Researcher: The target is a MarR-type helix-turn-helix domain protein from Verrucomicrobiae: MADPDPTDESLAVELASRFYEVLLRYLPPSTTLGELAVLTEVAKGVYRQRPVTVREIAQSTGISRWSVSRSVLRFIESGWIMEKKDPRDSRKNLLVWTEQSFEGNRAWSRDWMRVWAEMDR

The starting binder is a nanobody: EVQLVESGGGLVQTGDSLRLSCAASGSLLGLLSMAWFRQAPGKQRELVARVFSSGSTIYADFAKVRFTISRDTAKQTVYLQMSSLRPEDTAVYYCAVSIDFEPYWGQGTQVTVSS

Structure prediction before any mutation:
Amino acid sequence: MADPDPTDESLAVELASRFYEVLLRYLPPSTTLGELAVLTEVAKGVYRQRPVTVREIAQSTGISRWSVSRSVLRFIESGWIMEKKDPRDSRKNLLVWTEQSFEGNRAWSRDWMRVWAEMDR
Amino acid sequence: EVQLVESGGGLVQTGDSLRLSCAASGSLLGLLSMAWFRQAPGKQRELVARVFSSGSTIYADFAKVRFTISRDTAKQTVYLQMSSLRPEDTAVYYCAVSIDFEPYWGQGTQVTVSS
Repeated sequence: MADPDPTDESLAVELASRFYEVLLRYLPPSTTLGELAVLTEVAKGVYRQRPVTVREIAQSTGISRWSVSRSVLRFIESGWIMEKKDPRDSRKNLLVWTEQSFEGNRAWSRDWMRVWAEMDR
Repeated sequence: EVQLVESGGGLVQTGDSLRLSCAASGSLLGLLSMAWFRQAPGKQRELVARVFSSGSTIYADFAKVRFTISRDTAKQTVYLQMSSLRPEDTAVYYCAVSIDFEPYWGQGTQVTVSS
């Protein structure tokens, strides 16, 4: 029996499946959705040249400040992230990438863009 | 397995210098960086400095002027030179290595700075 014609719902499931395959290549299976959301918010700040704080991540994601802070500490400990004082407000700690994160994101981005290119057919 | 042995801690006076050492051994394939963290009583552990396999370094703001991290690649040893020590530098200092994005920790060495 032939597969049904693709729908937006079917395409969305296929895209999600391929995305999860790429994630599992680069992250431990125990990585939580909250941790992934925090990583993503830091990355967006880096590429937008407007690094974010723990407070801003909590506001944008709805994740508690405590959980965001714990995730950030884990990423600092593993060498992914560091804190920098905001030059305009020394009470703010801006979250930035280390060279480990730039290198890791280059690999991840290549795989993800390959998936995207394959699905554009 | 990864093994980390810290040394060089002790009791010193305000204004003194101290050099911490950490020798890494065992399974070091995939080593990305080596770092020093510290933890004062009742506080969370915080980064002091990190040196990457490239030789690049990063420092916490409080450490930028007074502390220097360095690495001897042949010995797989990381050092922290601490100058102009202050009582607020009193903490247990931990060596850490990042291997395949996972941290591994030493047992820590106590640094106590008296006024």

With both chains numbered sequentially, how does it sit?

Modeller: The structures and binding outcomes here are all computed, not measured. The binder's CDR1 meets target Q100 through L32 and S33. In CDR2, R50 hydrogen-bonds to the backbone of target I76 and E77, F52 rests on T98, E99 and Q100, S54 and S56 hydrogen-bond to E99, and I58 lies against M82. In CDR3, S98 bonds to target S78 and Q100, F101 touches W80, and P103 covers E77 and S78. Framework residues F37, R45 and W105 gather around target E77.

Researcher: Does R50Y+I58A+F101E bind more tightly or more loosely than the start, our reference?

Modeller: Far more loosely, by prediction, with no reliable pose. The binder gives up the arginine that bonds to the target backbone, shortens the side chain on target M82, and swaps the ring against W80 for a charge. Any of these could be responsible.

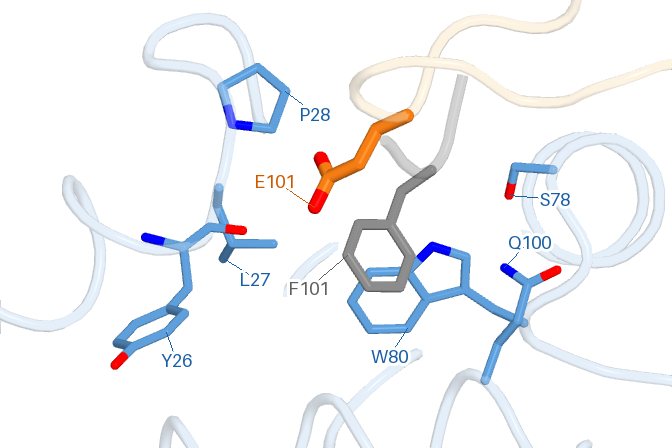
F101E on the earlier pose near target W80 and Q100, with the old side chain gray, the new one orange and target residues blue. Throughout, dashed lines are the polar contacts of just the one model drawn; the text counts only contacts that most of the models share.

Researcher: Is L31P+L32Y+I58N an improvement or a regression?

Modeller: A predicted improvement, and it becomes the reference. In CDR1, P31 grazes target Q100 and E103, where leucine had no lasting contact, while Y32 touches Q100 more lightly than before. N58 stays against M82. Elsewhere, binder D61 gains a salt bridge to target K85 and F101 reaches G79 and S101, although R50 leaves G79. Proline may stiffen the loop, but no single replacement can be credited.

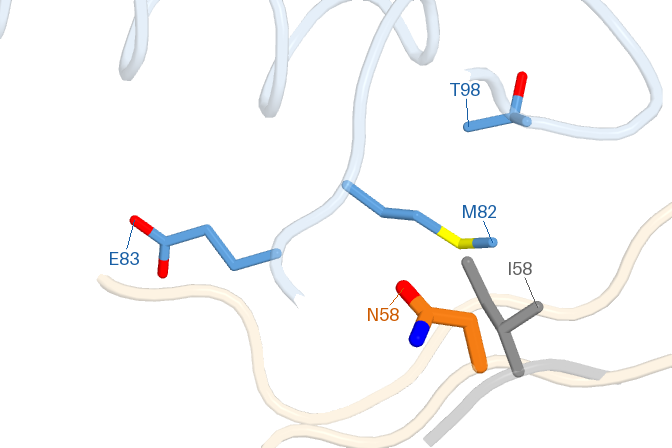
I58N beside target M82, E83 and T98.

Researcher: Does R50S+F101L+P103E make this a better binder?

Modeller: No, the prediction is a much worse one, without a dependable pose. Serine is probably too short for R50's backbone bonds, leucine replaces the ring lying along target W80, S101 and G104, and E103 would bring a negative charge beside target E77. Their effects cannot be separated.

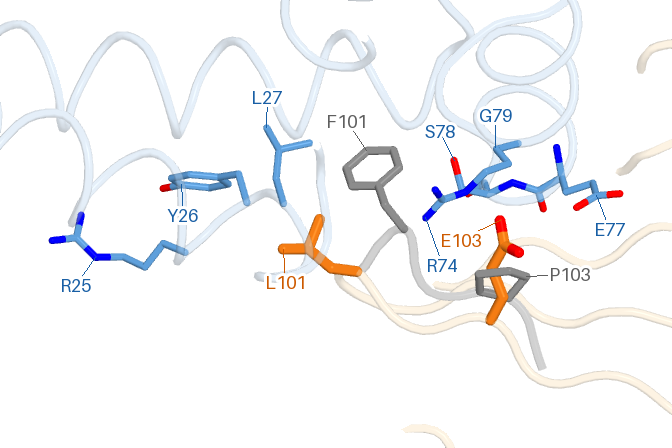
F101L and P103E on the earlier pose, near target Y26, E77 and S78.

Researcher: Should I expect S53T to boost binding?

Modeller: No, expect about the same, so the reference stays. This CDR2 serine only brushes target E103, and threonine holds no lasting contact. The pose moves: binder S33 loses its bond to Q100 and R50 its bond to I76, while S98 settles against S78 and D100 against P28. The changes seem to balance out.

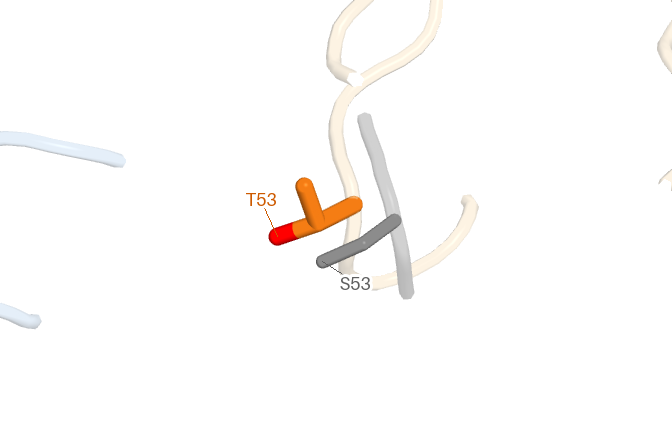
S53T with the old binder laid onto the new pose, and no target residue close enough to draw.

Researcher: Would R50D be preferred over the reference for engaging the target?

Modeller: No, the reference is predicted to bind far better, and the variant finds no convincing pose. Arginine's long side chain donates hydrogen bonds to the backbone of target I76 and E77. Aspartate is short, cannot donate them, and is probably repelled by those carbonyl oxygens and by E77's charge.

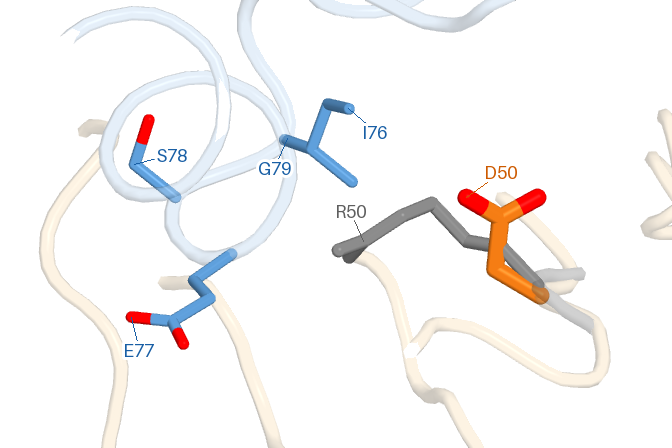
R50D on the earlier pose, facing target I76 through G79.

Researcher: Is binding tighter or looser with P31L+Y32I+N58E?

Modeller: Much looser, as modelled. L31 loses proline's light touch on target Q100 and E103, I32 leans on Q100, and E58 remains against M82. The binder shifts, losing the S33 bond to Q100 and the contacts of F37 with I76 and F52 with E99. An acid near target E83 and E99 may be unwelcome, but the CDR1 replacements could matter as much.

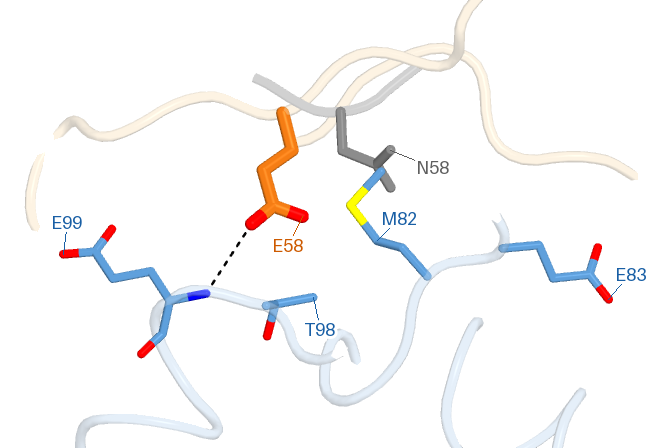
N58E among target M82, E83, T98 and E99.

Researcher: Is N58Y a step forward or back?

Modeller: A large step back in the prediction, with no trustworthy pose. Asparagine sits against M82 on a target strand, as isoleucine did in the start. I infer that the spot accepts a modest side chain but lacks room for a tyrosine ring.

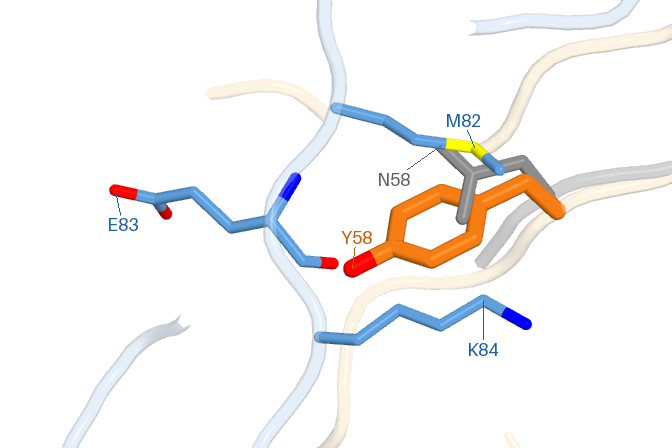
N58Y on the earlier pose, next to target M82, E83 and K84.

Researcher: Does L29S give a better binder?

Modeller: Yes, it is predicted to, and this is the new reference. Neither side chain at this CDR1 position keeps contact with the target. Elsewhere, framework L47 gains target I76, and binder S98 trades its side-chain bonds to S78 and Q100 for one to the E77 backbone, while resting against S78. F101 leaves G79. Serine may let the loop settle differently, but the contacts do not directly explain the gain.

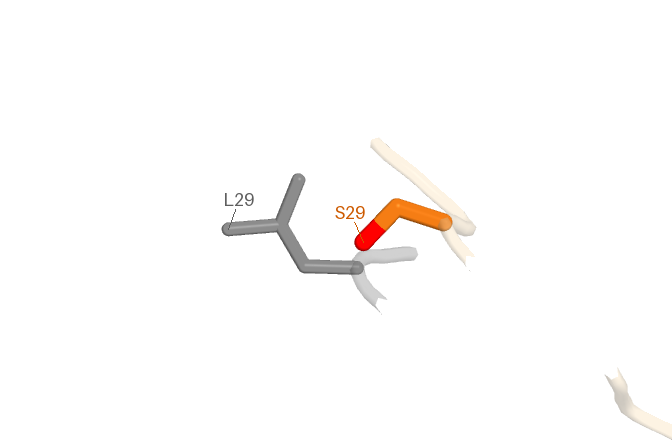
L29S, with no target residue near enough to draw.

Researcher: Is a boost likely from P103Q?

Modeller: No, expect a steep decline. The CDR3 proline lies against target E77 and S78. Glutamine keeps the S78 contact and adds a hydrogen bond to the E77 backbone, but the pose moves, and binder F37, L47 and Q44 come away from target I76 and L73. Proline's rigid ring probably shapes the loop in a way the new bond cannot make up for.

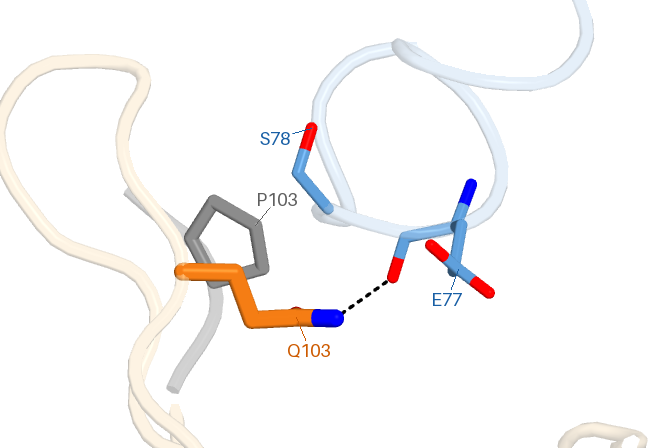
P103Q against target E77 and S78.

Researcher: Would S54R be preferred over the reference?

Modeller: No, the reference binds better in the prediction. The CDR2 serine hydrogen-bonds to target E99. Arginine bonds to E99 through its own backbone and forms a salt bridge with target E103, but it also approaches the positive R106. Binder S98 loses its bond to E77 and returns to S78 and Q100. Repulsion and the loss of serine's hydroxyl may outweigh the salt bridge.

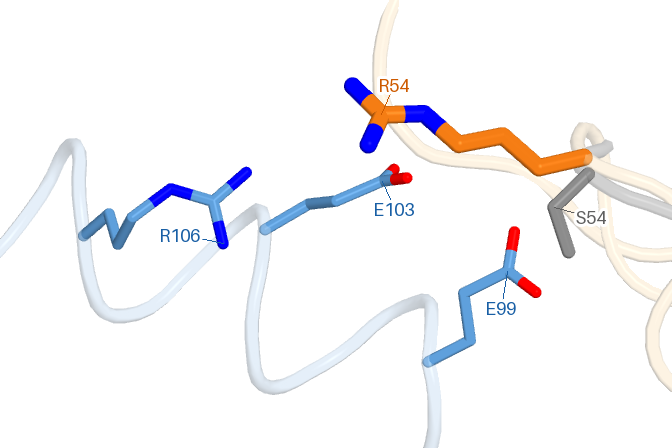
S54R near target E99, E103 and R106, with the old binder laid onto the new pose.

Researcher: Does S33N bind more tightly or more loosely?

Modeller: More loosely, as computed. Asparagine keeps this CDR1 position's hydrogen bond to target Q100 and adds one to the S78 backbone. However, the binder shifts, with R50 and F52 meeting G79 while F37, Q44 and L47 lose their hold on I76 and L73. The larger side chain seems to gain its bond at the framework's expense.

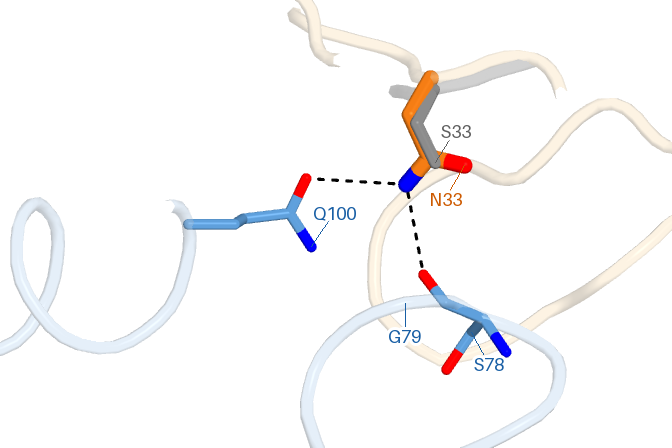
S33N near target S78, G79 and Q100, with the old binder laid onto the new pose.

Researcher: Is Y32V+S56I+N58I an improvement or a regression?

Modeller: A large predicted regression, with no reliable pose. Y32 only skims target Q100, and isoleucine at 58 sat against M82 in the start. That makes S56I my suspect, since it removes a hydroxyl bonded to target E99, but it is not tested alone.

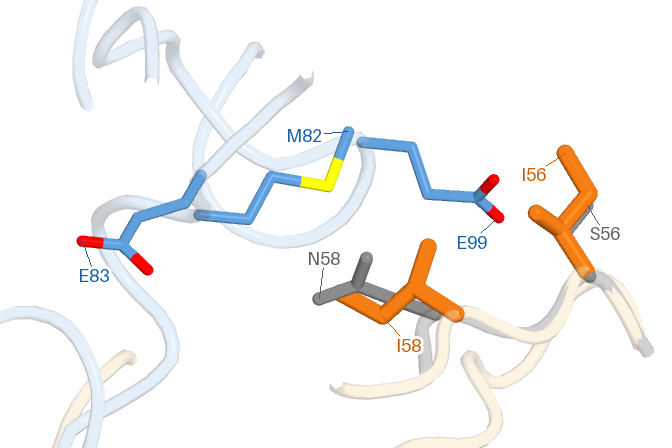
N58I and S56I on the earlier pose, beside target M82, E83 and E99.

Researcher: Does R50P make the binder better?

Modeller: No, it is modelled as far worse, and no credible pose emerges. Proline cannot supply arginine's hydrogen bond to the target I76 backbone, and it may distort the binder's strand. Like aspartate, it lacks a long, hydrogen-donating side chain.

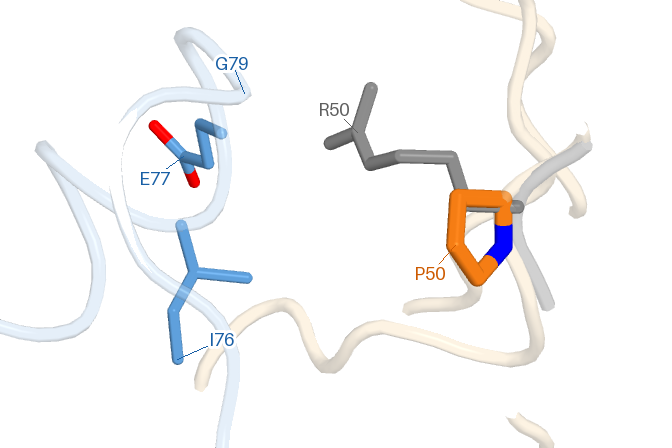
R50P on the earlier pose, opposite target I76, E77 and G79.

Researcher: Should I expect stronger binding from S98D?

Modeller: No, expect a sharp drop, with no dependable pose. This CDR3 serine bonds to the target E77 backbone, nestles against S78, and bonds to Q100 through its own backbone. Aspartate would probably bury a charge among carbonyl oxygens while removing the hydroxyl that suits them.

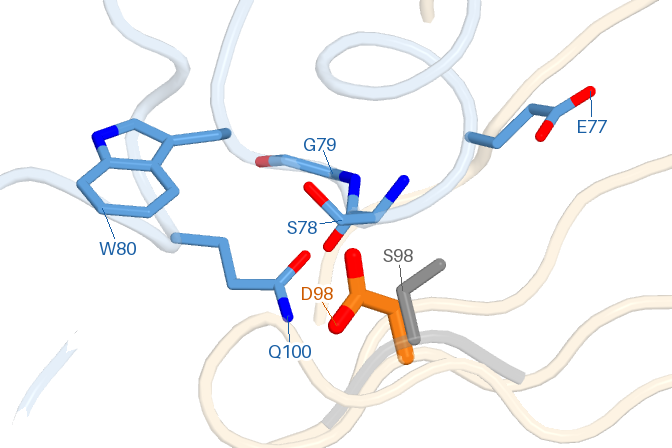
S98D on the earlier pose, near target E77, S78 and Q100.

Researcher: Would S33T+F52Y+S98P engage the target better than the reference?

Modeller: No, the reference is predicted to do far better, and the variant has no convincing pose. Threonine adds a methyl beside target Q100, and tyrosine adds a hydroxyl to the ring resting on T98, E99 and Q100. Proline removes both the hydroxyl and the backbone NH at binder position 98. That looks the most disruptive, though the blame cannot be assigned.

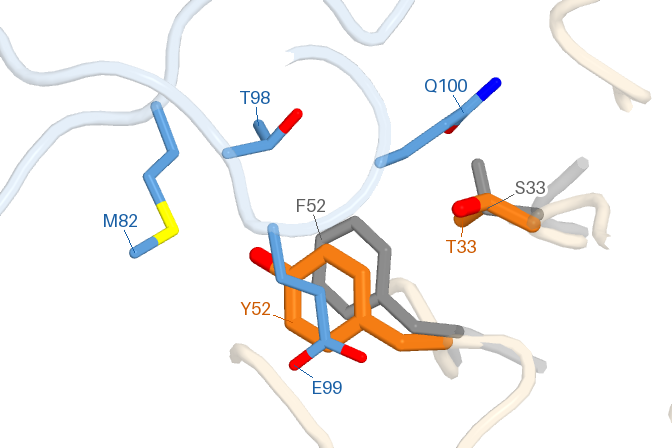
F52Y and S33T on the earlier pose, near target T98, E99 and Q100.

Researcher: Is binding tighter or looser with S98I?

Modeller: Far looser in the prediction, again without a trustworthy pose. Isoleucine cannot make serine's bond to the target E77 backbone, and its branched bulk probably crowds S78. Since both an acid and a hydrophobic residue fare poorly, the site appears to need a small hydrogen-bond donor.

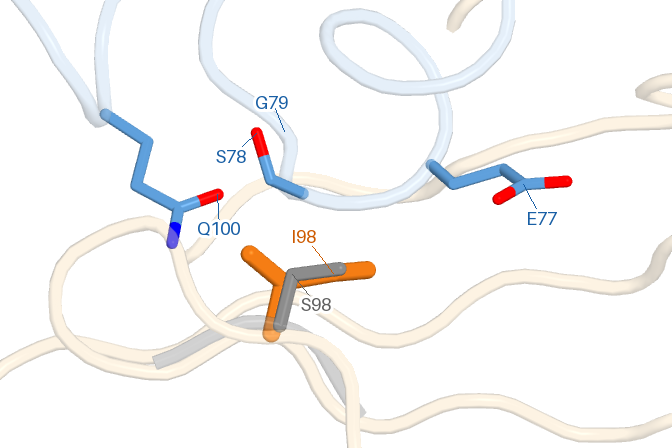
S98I on the earlier pose, beside target E77, S78 and Q100.

Researcher: Which design is best overall?

Modeller: The one carrying L29S+L31P+L32Y+I58N, which has a confidently modelled interface and is predicted to bind far better than the start: EVQLVESGGGLVQTGDSLRLSCAASGSLSGPYSMAWFRQAPGKQRELVARVFSSGSTNYADFAKVRFTISRDTAKQTVYLQMSSLRPEDTAVYYCAVSIDFEPYWGQGTQVTVSS

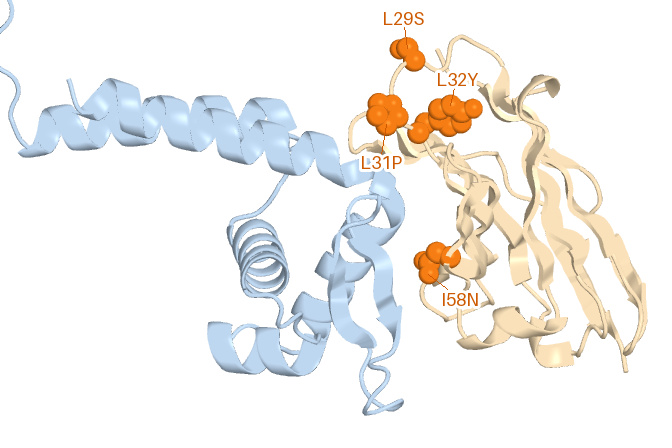
The final complex, with the target pale blue, the binder pale orange and side chains that differ from the start as orange spheres.

Researcher: What does this target want from a binder?

Modeller: The predictions favor small or precisely placed hydrogen-bond donors along target I76 to S78 and at E99 and Q100. On the binder, that means arginine at 50 and serines at 98, 33 and 54. They also favor rigid proline at 103 and a modest side chain such as asparagine at 58, against target M82.

The best design also keeps S56 bonded to target E99, F52 and F101 against T98 to Q100 and W80, and D61 paired with K85. Its framework residues F37, Q44, L47 and W105 cover target L73, I76 and E77. None of these is tested alone. In CDR1, the predictions favor serine at 29, and P31 and Y32 as a set with N58.

They argue against acids or proline at 50, charge or bulk at 98, tyrosine at 58, and arginine near target R106. An added hydrogen bond at 33 or 103 is also a poor trade when the framework comes away from the target helix.